# Editing a minibinder against ribosomal silencing factor RsfS

The target is ribosomal silencing factor RsfS from Bacteroidota.

Target sequence: MQGQNKPGDIINCIIEGIKEKKGEEIVKLDLKNLEQAVTDYFIICHANSNRQVDAIADHVEKNLRKQYQEHVLHKEGTSQAEWILLDYANIVVHVFKKDVRNTYKLEELWGDGELTRISDLKEQE

Starting binder: MSERDKELIAIFKEALAIAKEEAKNNREKLREVWHAFIRALLNGEFGDNPSAFRKELLEIIRSQ

Predicted structure:
């Protein structure tokens, strides 16, 4: 099938898909410096409704499958769509409803990672 | 955040600390611990039984 896909290309495809569906406050968290990291990268964003959360996650998954033949290895949260997780092994995508993101504060749990904000907007972290 | 979720998060943090010492450089076990936490948190696995969740995480860490 396809040759190897570079992580940067996969990450860019994820970020583009999130932007296309108006996902907000996109964060890339590089976890490679952490001994207890479960993956290399988290990509985190949120939306204001369950329907939009589902739409973002679905769009990201379809884009990765169609453009890079990357198939999600593990997917959780689709029934309630308050927090959808897409696990691609070395990259995990988190799509939150905004209030749920503020409740769990996932990026603080992994706070020693290297955080990059993708949005051009002057948003709080 | 519910009291259940707070307790699941606390247990997960404890499990990661234990895994750092007892399963060093074993990303496969760390990923299993992570997936069990996600199933508990997002899908309600283990119900209101945090002891069962803790036991599952420790079994993953200490398995061969």
């Amino acid at each position: 099938m396809q040759g190897q896909n570079k992580p940067g290309d996969i990450i860019n495809c994820i970020i583009e898909g999130i932007k296309e569906k108006k996902g907000e406050e996109i964060v890339k968290l590089d976890l490679k410096n952490l001994e207890q990291a479960v993956t290399d990268y988290f990509i985190i964003c949120h939306a204001n409704s369950n329907r939009q959360v589902d739409a973002i996650a679905d769009h990201v998954e379809k884009n990765l499958r169609k453009q890079y033949q990357e198939h999600v290895l593990h997917k959780e949260g689709t029934s309630q769509a308050e927090w959808i997780l897409l696990d691609y092994a070395n990259i995990v995508v988190h799509v939150f409803k905004k209030d749920v993101r503020n409740t769990y504060k996932l990026e603080e749990l992994w706070g020693d990672g290297e955080l990059t904000r993708i949005s051009d907007l002057k948003e709080q972290e | 955040m519910s009291e259940r979720d707070k307790e699941l998060i606390a247990i997960f943090k404890e499990a990661l600390a234990i895994a750092k010492e007892e399963a060093k450089n074993n990303r496969e076990k760390l990923r299993e611990v992570w997936h069990a936490f996600i199933r508990a948190l997002l899908n309600g696995e283990f119900g209101d039984n945090p002891s069962a969740f803790r036991k599952e995480l420790l079994e993953i860490i200490r398995s061969q």

Every structure and outcome here comes from a computer model's assessment of the interface, with nothing measured in a laboratory.

## 1. Arg31 to Met

In the starting binder, the first template for edits, Arg31 on helix 2 forms a salt bridge with target Asp87 and hydrogen-bonds to the target backbone at Val38 and Ala89. What does methionine do here?

Prediction: A loss. Met31 rests against target Val38 and Asp87 but makes none of those polar links, which probably explains the cost.

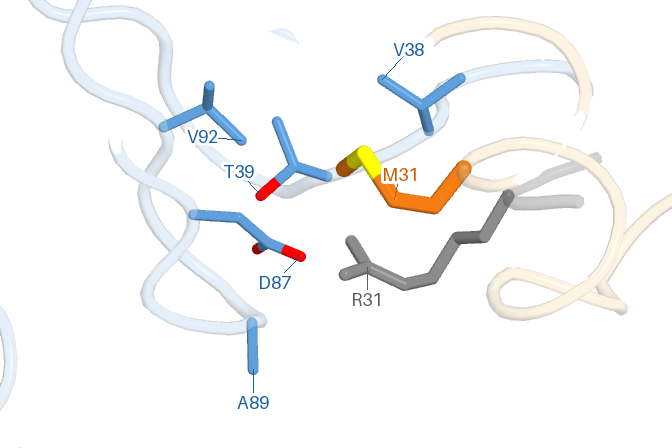
Arg31 to Met, with the old side chain gray, the new one orange and target residues, including Val38, Asp87 and Ala89, blue. Throughout, dashed lines are the polar contacts of just the one model drawn; only those that persist from model to model count as bonds in the text.

## 2. Leu16 to His

Binder Leu16, on helix 1, lies against target Trp110. How does histidine compare?

Prediction: The mutant shows a loss and cannot be placed reliably on the target. A polar ring may suit the tryptophan less well than leucine does.

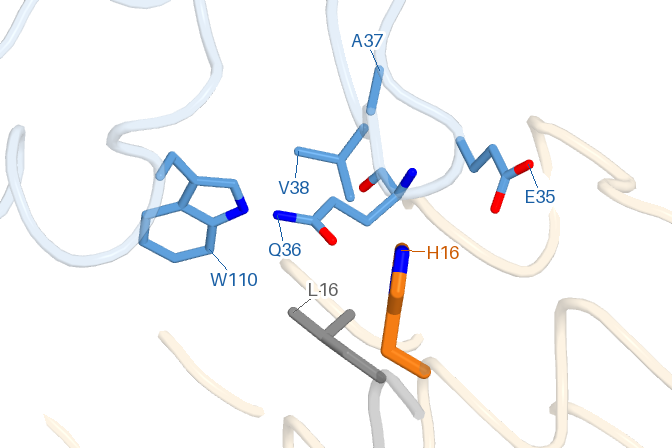
Leu16 to His, near target Gln36, Val38 and Trp110.

## 3. Asp5 to Asn and Arg39 to Glu

Binder Asp5, on helix 1, hydrogen-bonds to target Tyr104, while Arg39 on helix 2 grazes target Glu76. What follows from changing both charges?

Prediction: A loss follows, and the binding position is uncertain. Binder Glu39 might repel target Glu76, but the two edits cannot be judged separately.

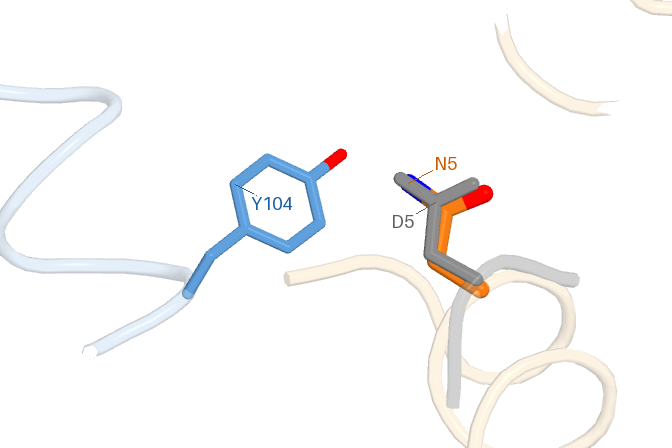
Asp5 to Asn beside target Tyr104, with the mutant laid onto the template's pose.

## 4. Arg27 to Leu and Leu30 to Val

On binder helix 2, Arg27 touches target Thr39 and pairs with target Asp40, and Leu30 meets target Gln36. How does this double mutant fare?

Prediction: It registers a loss. Leu27 finds no lasting partner, and Val30 only brushes target Val38. The missing salt bridge and the shorter reach could each contribute.

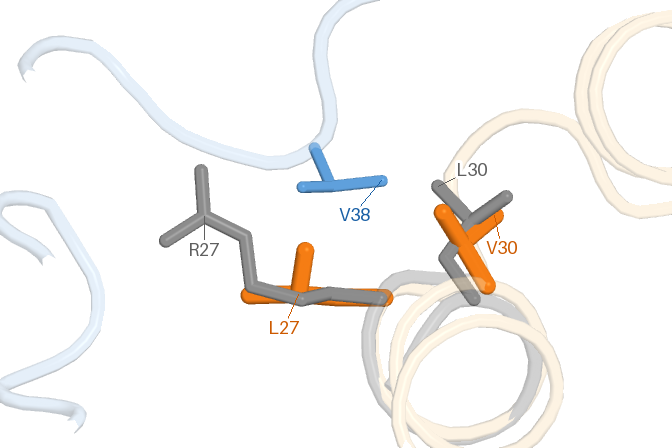
Arg27 to Leu and Leu30 to Val near target Val38, with the old binder laid onto the new pose.

## 5. Arg31 to Ile

Binder Arg31 links target Asp87 and the nearby target backbone. What happens with a branched hydrocarbon instead?

Prediction: A loss, with no dependable model of the complex. Isoleucine, like methionine, lacks arginine's charge and hydrogen-bond donors, suggesting that this site needs them.

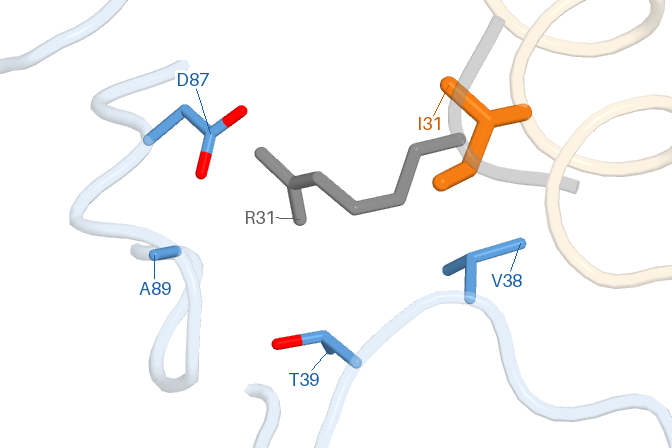
Arg31 to Ile, near target Val38, Asp87 and Ala89.

## 6. His35 to Tyr

Binder His35, on helix 2, touches target His74 and hydrogen-bonds to target Asp87. What is the effect of tyrosine?

Prediction: A gain, and this mutant becomes the template. Tyr35 keeps both interactions and adds packing against target Leu85 and Asp87. Its larger ring seems to cover more of the target's strands while its hydroxyl supplies the hydrogen bond.

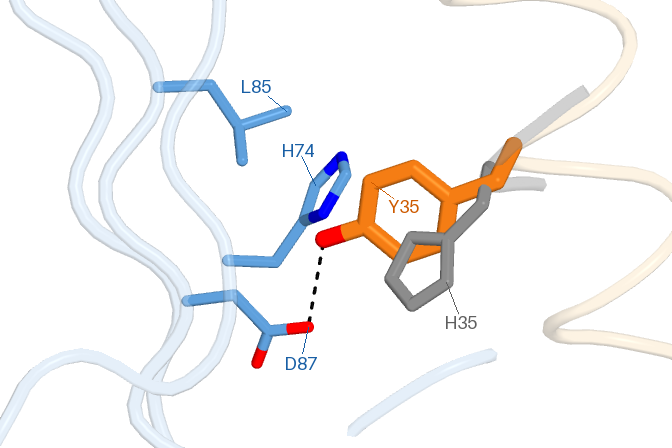
His35 to Tyr, with target His74, Leu85 and Asp87.

## 7. Met1 to Trp

Met1, in the binder's opening loop, leans on target Thr103. How does tryptophan fare there?

Prediction: The loss is large, and the mutant has no trustworthy placement. The rigid indole may not fit where flexible methionine does, though there are no contacts to confirm this.

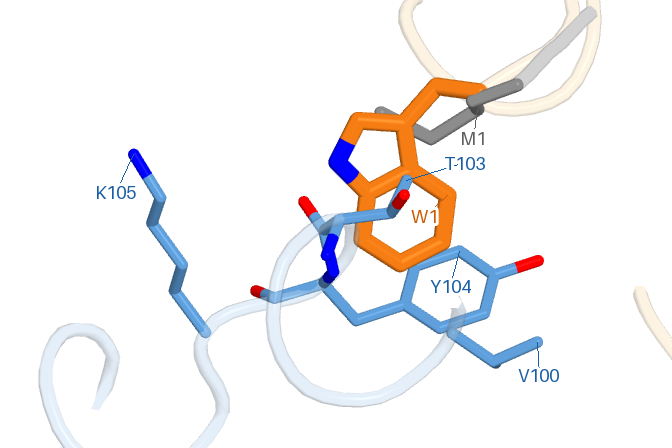
Met1 to Trp near target Thr103 and Tyr104, with the mutant laid onto the template's pose.

## 8. Trp34 to Leu and Leu58 to Arg

Binder Trp34, on helix 2, contacts target Val38, Phe42, Leu85, His94, Leu106 and Trp110. Binder Leu58, on helix 3, has no regular target partner. What do these edits do together?

Prediction: They bring a gain, and both enter the template. Leu34 touches only target Trp83 and Leu85, but binder Leu30, Arg31 and Tyr35 add packing on target Val38, Asp87 and Glu76, respectively, while a few other contacts lapse. A smaller residue may let helix 2 settle better, although neither edit is tested alone.

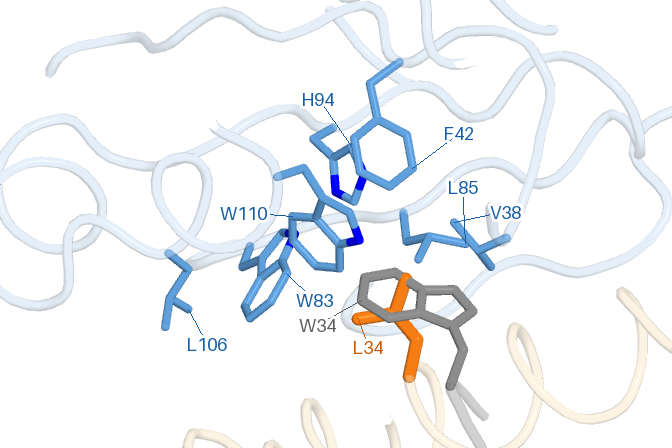
Trp34 to Leu, among target Phe42, Trp83, Leu85, His94 and Trp110.

## 9. Ile38 to Val

Binder Ile38, on helix 2, sits against target Glu76, Trp83 and Leu85. What does removing one carbon do?

Prediction: A loss results. The valine no longer reaches target Leu85, and binder Leu34 parts from target Trp83, which suggests looser hydrophobic packing.

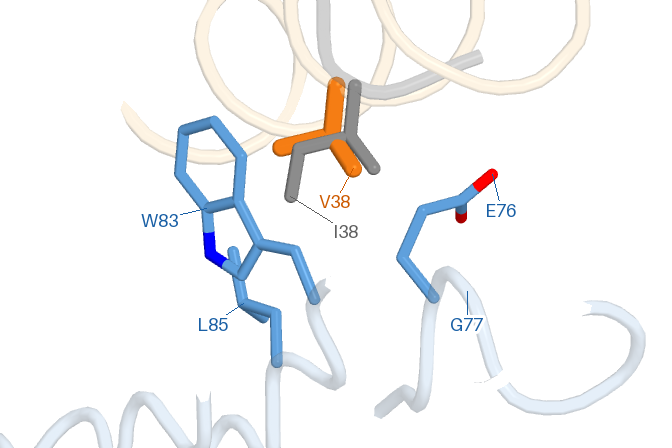
Ile38 to Val, with target Glu76, Trp83 and Leu85.

## 10. Arg39 to Ile and Leu41 to Ile

On the template's helix 2, Arg39 now forms a salt bridge with target Glu76, and Leu41 touches target Tyr104. How do two isoleucines compare?

Prediction: The pair gives a large loss. Both still touch their partners, but the salt bridge is gone, and new hydrogen bonds elsewhere do not compensate. The lost charge is a plausible cause, as is altered branching at position 41.

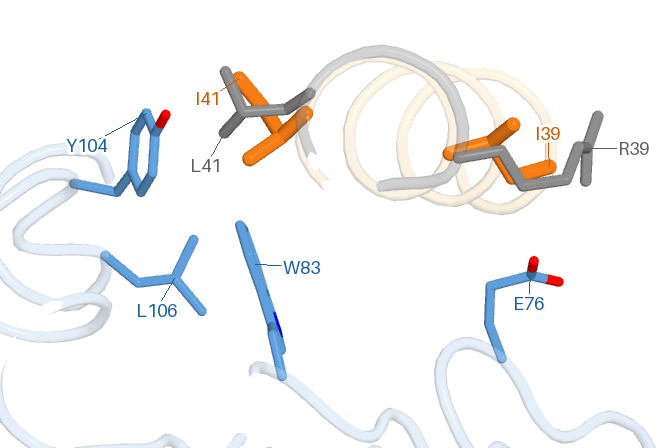
Arg39 to Ile and Leu41 to Ile, near target Glu76, Trp83 and Tyr104.

## 11. Leu41 to Ala

Binder Leu41 rests on target Tyr104. What happens when its side chain becomes a single methyl?

Prediction: A loss. Ala41 still meets target Tyr104, and binder Phe37 joins it there, while binder Met1 loses that contact. Alanine probably buries less of the aromatic ring.

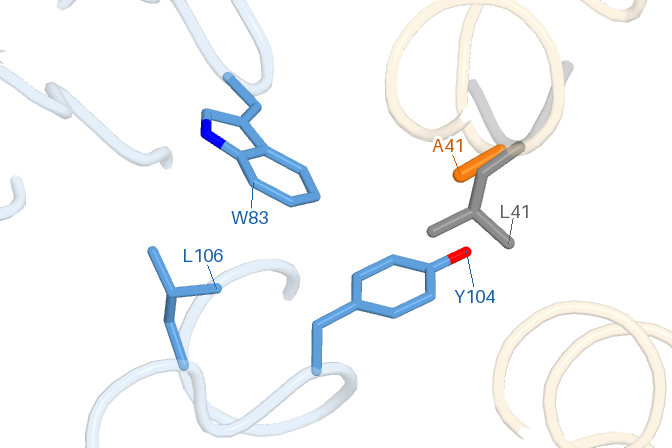
Leu41 to Ala, with target Trp83, Tyr104 and Leu106.

## 12. Tyr35 to Phe

Binder Tyr35 touches target His74, Glu76, Leu85 and Asp87, hydrogen-bonding to the last. How does the ring do without its hydroxyl?

Prediction: It suffers a large loss. Phe35 keeps most of the packing but gives up the hydrogen bond and the contact with target Glu76. Histidine and tyrosine both bond to target Asp87, so a donor appears important here.

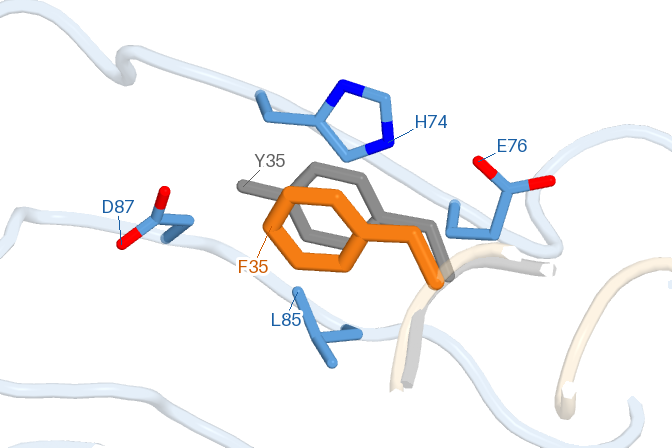
Tyr35 to Phe, with target His74, Glu76, Leu85 and Asp87.

## 13. Ile9 to Phe

Binder Ile9, on helix 1, now only skims target Tyr104. What does an aromatic ring change?

Prediction: The outcome is a loss. Phe9 does press against target Tyr104, but binder Asp5 loses its hydrogen bond to that residue and binder Phe12 leaves target Trp110. The added bulk may displace more useful interactions than it creates.

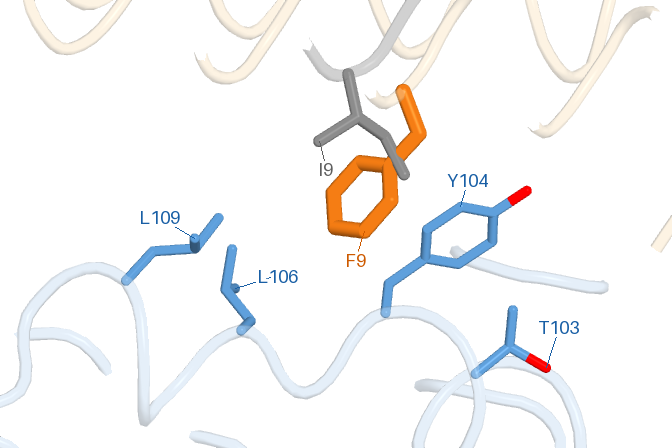
Ile9 to Phe, near target Tyr104, Leu106 and Leu109.

## 14. Asn26 to Val

Binder Asn26, early in helix 2, makes no consistent contact with the target. What is the effect of valine?

Prediction: A gain, so Val26 joins the template. It makes only glancing contact with target Gln36, too little to explain the result.

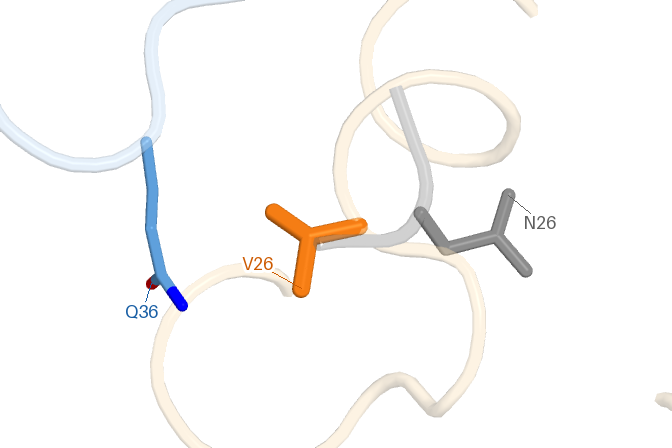
Asn26 to Val, beside target Gln36.

## 15. Arg54 to Asn

Binder Arg54, on helix 3, has no stable target partner. How does asparagine compare?

Prediction: A large loss, although Asn54 has no such partner either. Contacts do not account for this; asparagine's weak preference for helices might unsettle the binder's fold.

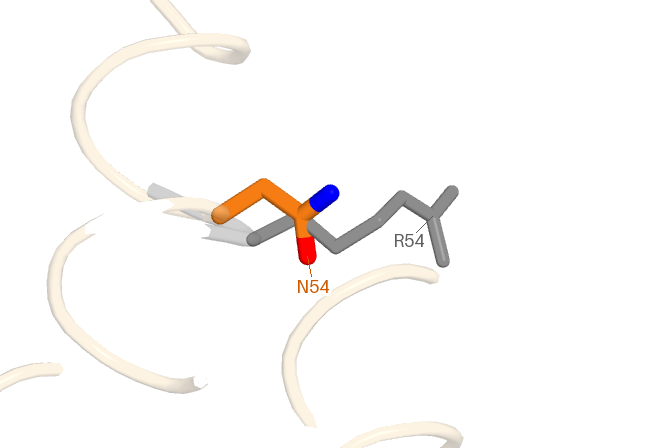
Arg54 to Asn, with no target residue close enough to draw.

## 16. Ser51 to Asp and Lys55 to Arg

Neither Ser51 nor Lys55, on binder helix 3, steadily touches the target. What comes of editing both?

Prediction: This mutant shows a large loss. The new residues also stay off the target, yet contacts shift elsewhere, with binder Met1 leaving target Tyr104 and binder Leu34 leaving target Trp83. The effect looks indirect and cannot be assigned to one edit.

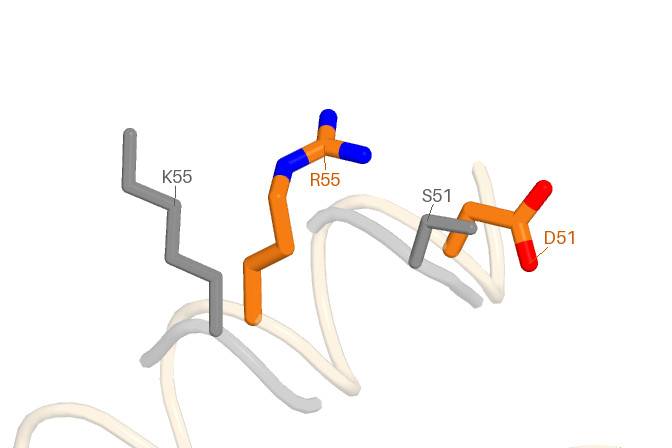
Ser51 to Asp and Lys55 to Arg, with no target residue within drawing range.

## 17. Ile38 to Val

In the template carrying Val26, binder Ile38 contacts target Glu76, Trp83 and Leu85. How does valine fare in this setting?

Prediction: The loss is large this time. Contact with target Leu85 disappears as in mutant 9, supporting a need for isoleucine's reach, but the contacts leave the greater cost unexplained.

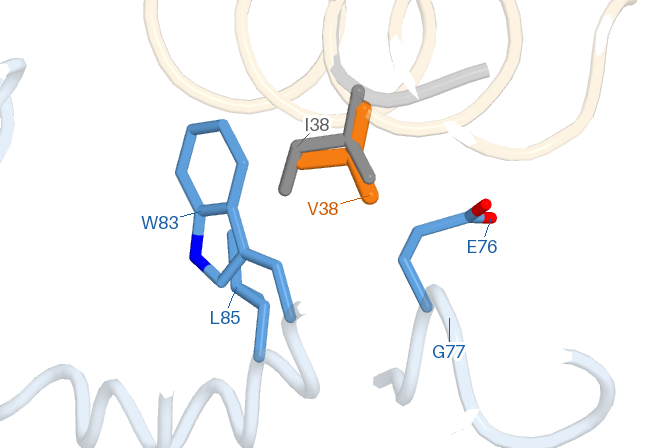
Ile38 to Val, near target Glu76, Gly77, Trp83 and Leu85.

## 18. Ile38 to Val and Pro50 to Ile

Binder Ile38 meets target Glu76, Trp83 and Leu85, while Pro50, on binder helix 3, has no lasting target contact. What does this combination do?

Prediction: It produces a large loss. Ile50 reaches target Thr103, but the valine again misses target Leu85, and binder Asp5 loses its hydrogen bond to target Tyr104. The second edit evidently does not rescue the first.

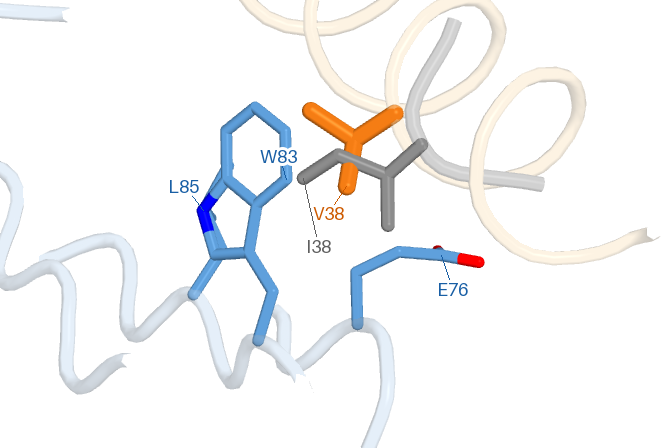
Ile38 to Val, beside target Glu76, Trp83 and Leu85.

## What the target wants

The best design carries His35 to Tyr, Trp34 to Leu, Leu58 to Arg and Asn26 to Val. Together they give a large predicted gain over the start and a confidently modelled interface.

Final binder: MSERDKELIAIFKEALAIAKEEAKNVREKLREVLYAFIRALLNGEFGDNPSAFRKELREIIRSQ

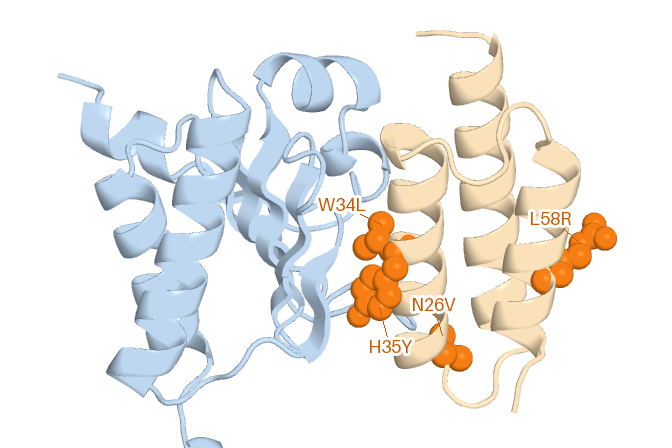
The final complex, with the target pale blue, the binder pale orange and side chains that differ from the start as orange spheres.

The predictions favor a binder whose helix 2 carries most of the interface, with hydrophobic residues flanked by polar anchors. Binder Leu34 and Ile38 cover target Trp83 and Leu85, and binder Leu41 covers target Tyr104. Around them, binder arginines at 27, 31 and 39 pair with target Asp40, Asp87 and Glu76, respectively. Position 35 does best with tyrosine, which offers both a broad ring and a hydrogen bond to target Asp87.

Near the binder's start, the predictions favor keeping Met1 and Asp5 against target Tyr104, and Phe12 against target Leu109 and Trp110. They disfavor hydrophobic replacements for binder Arg31, shorter side chains at 38 or 41, bulky aromatics at 1 or 9, and histidine at 16. Helix 3 also calls for care, since edits there can bring large predicted losses without touching the target.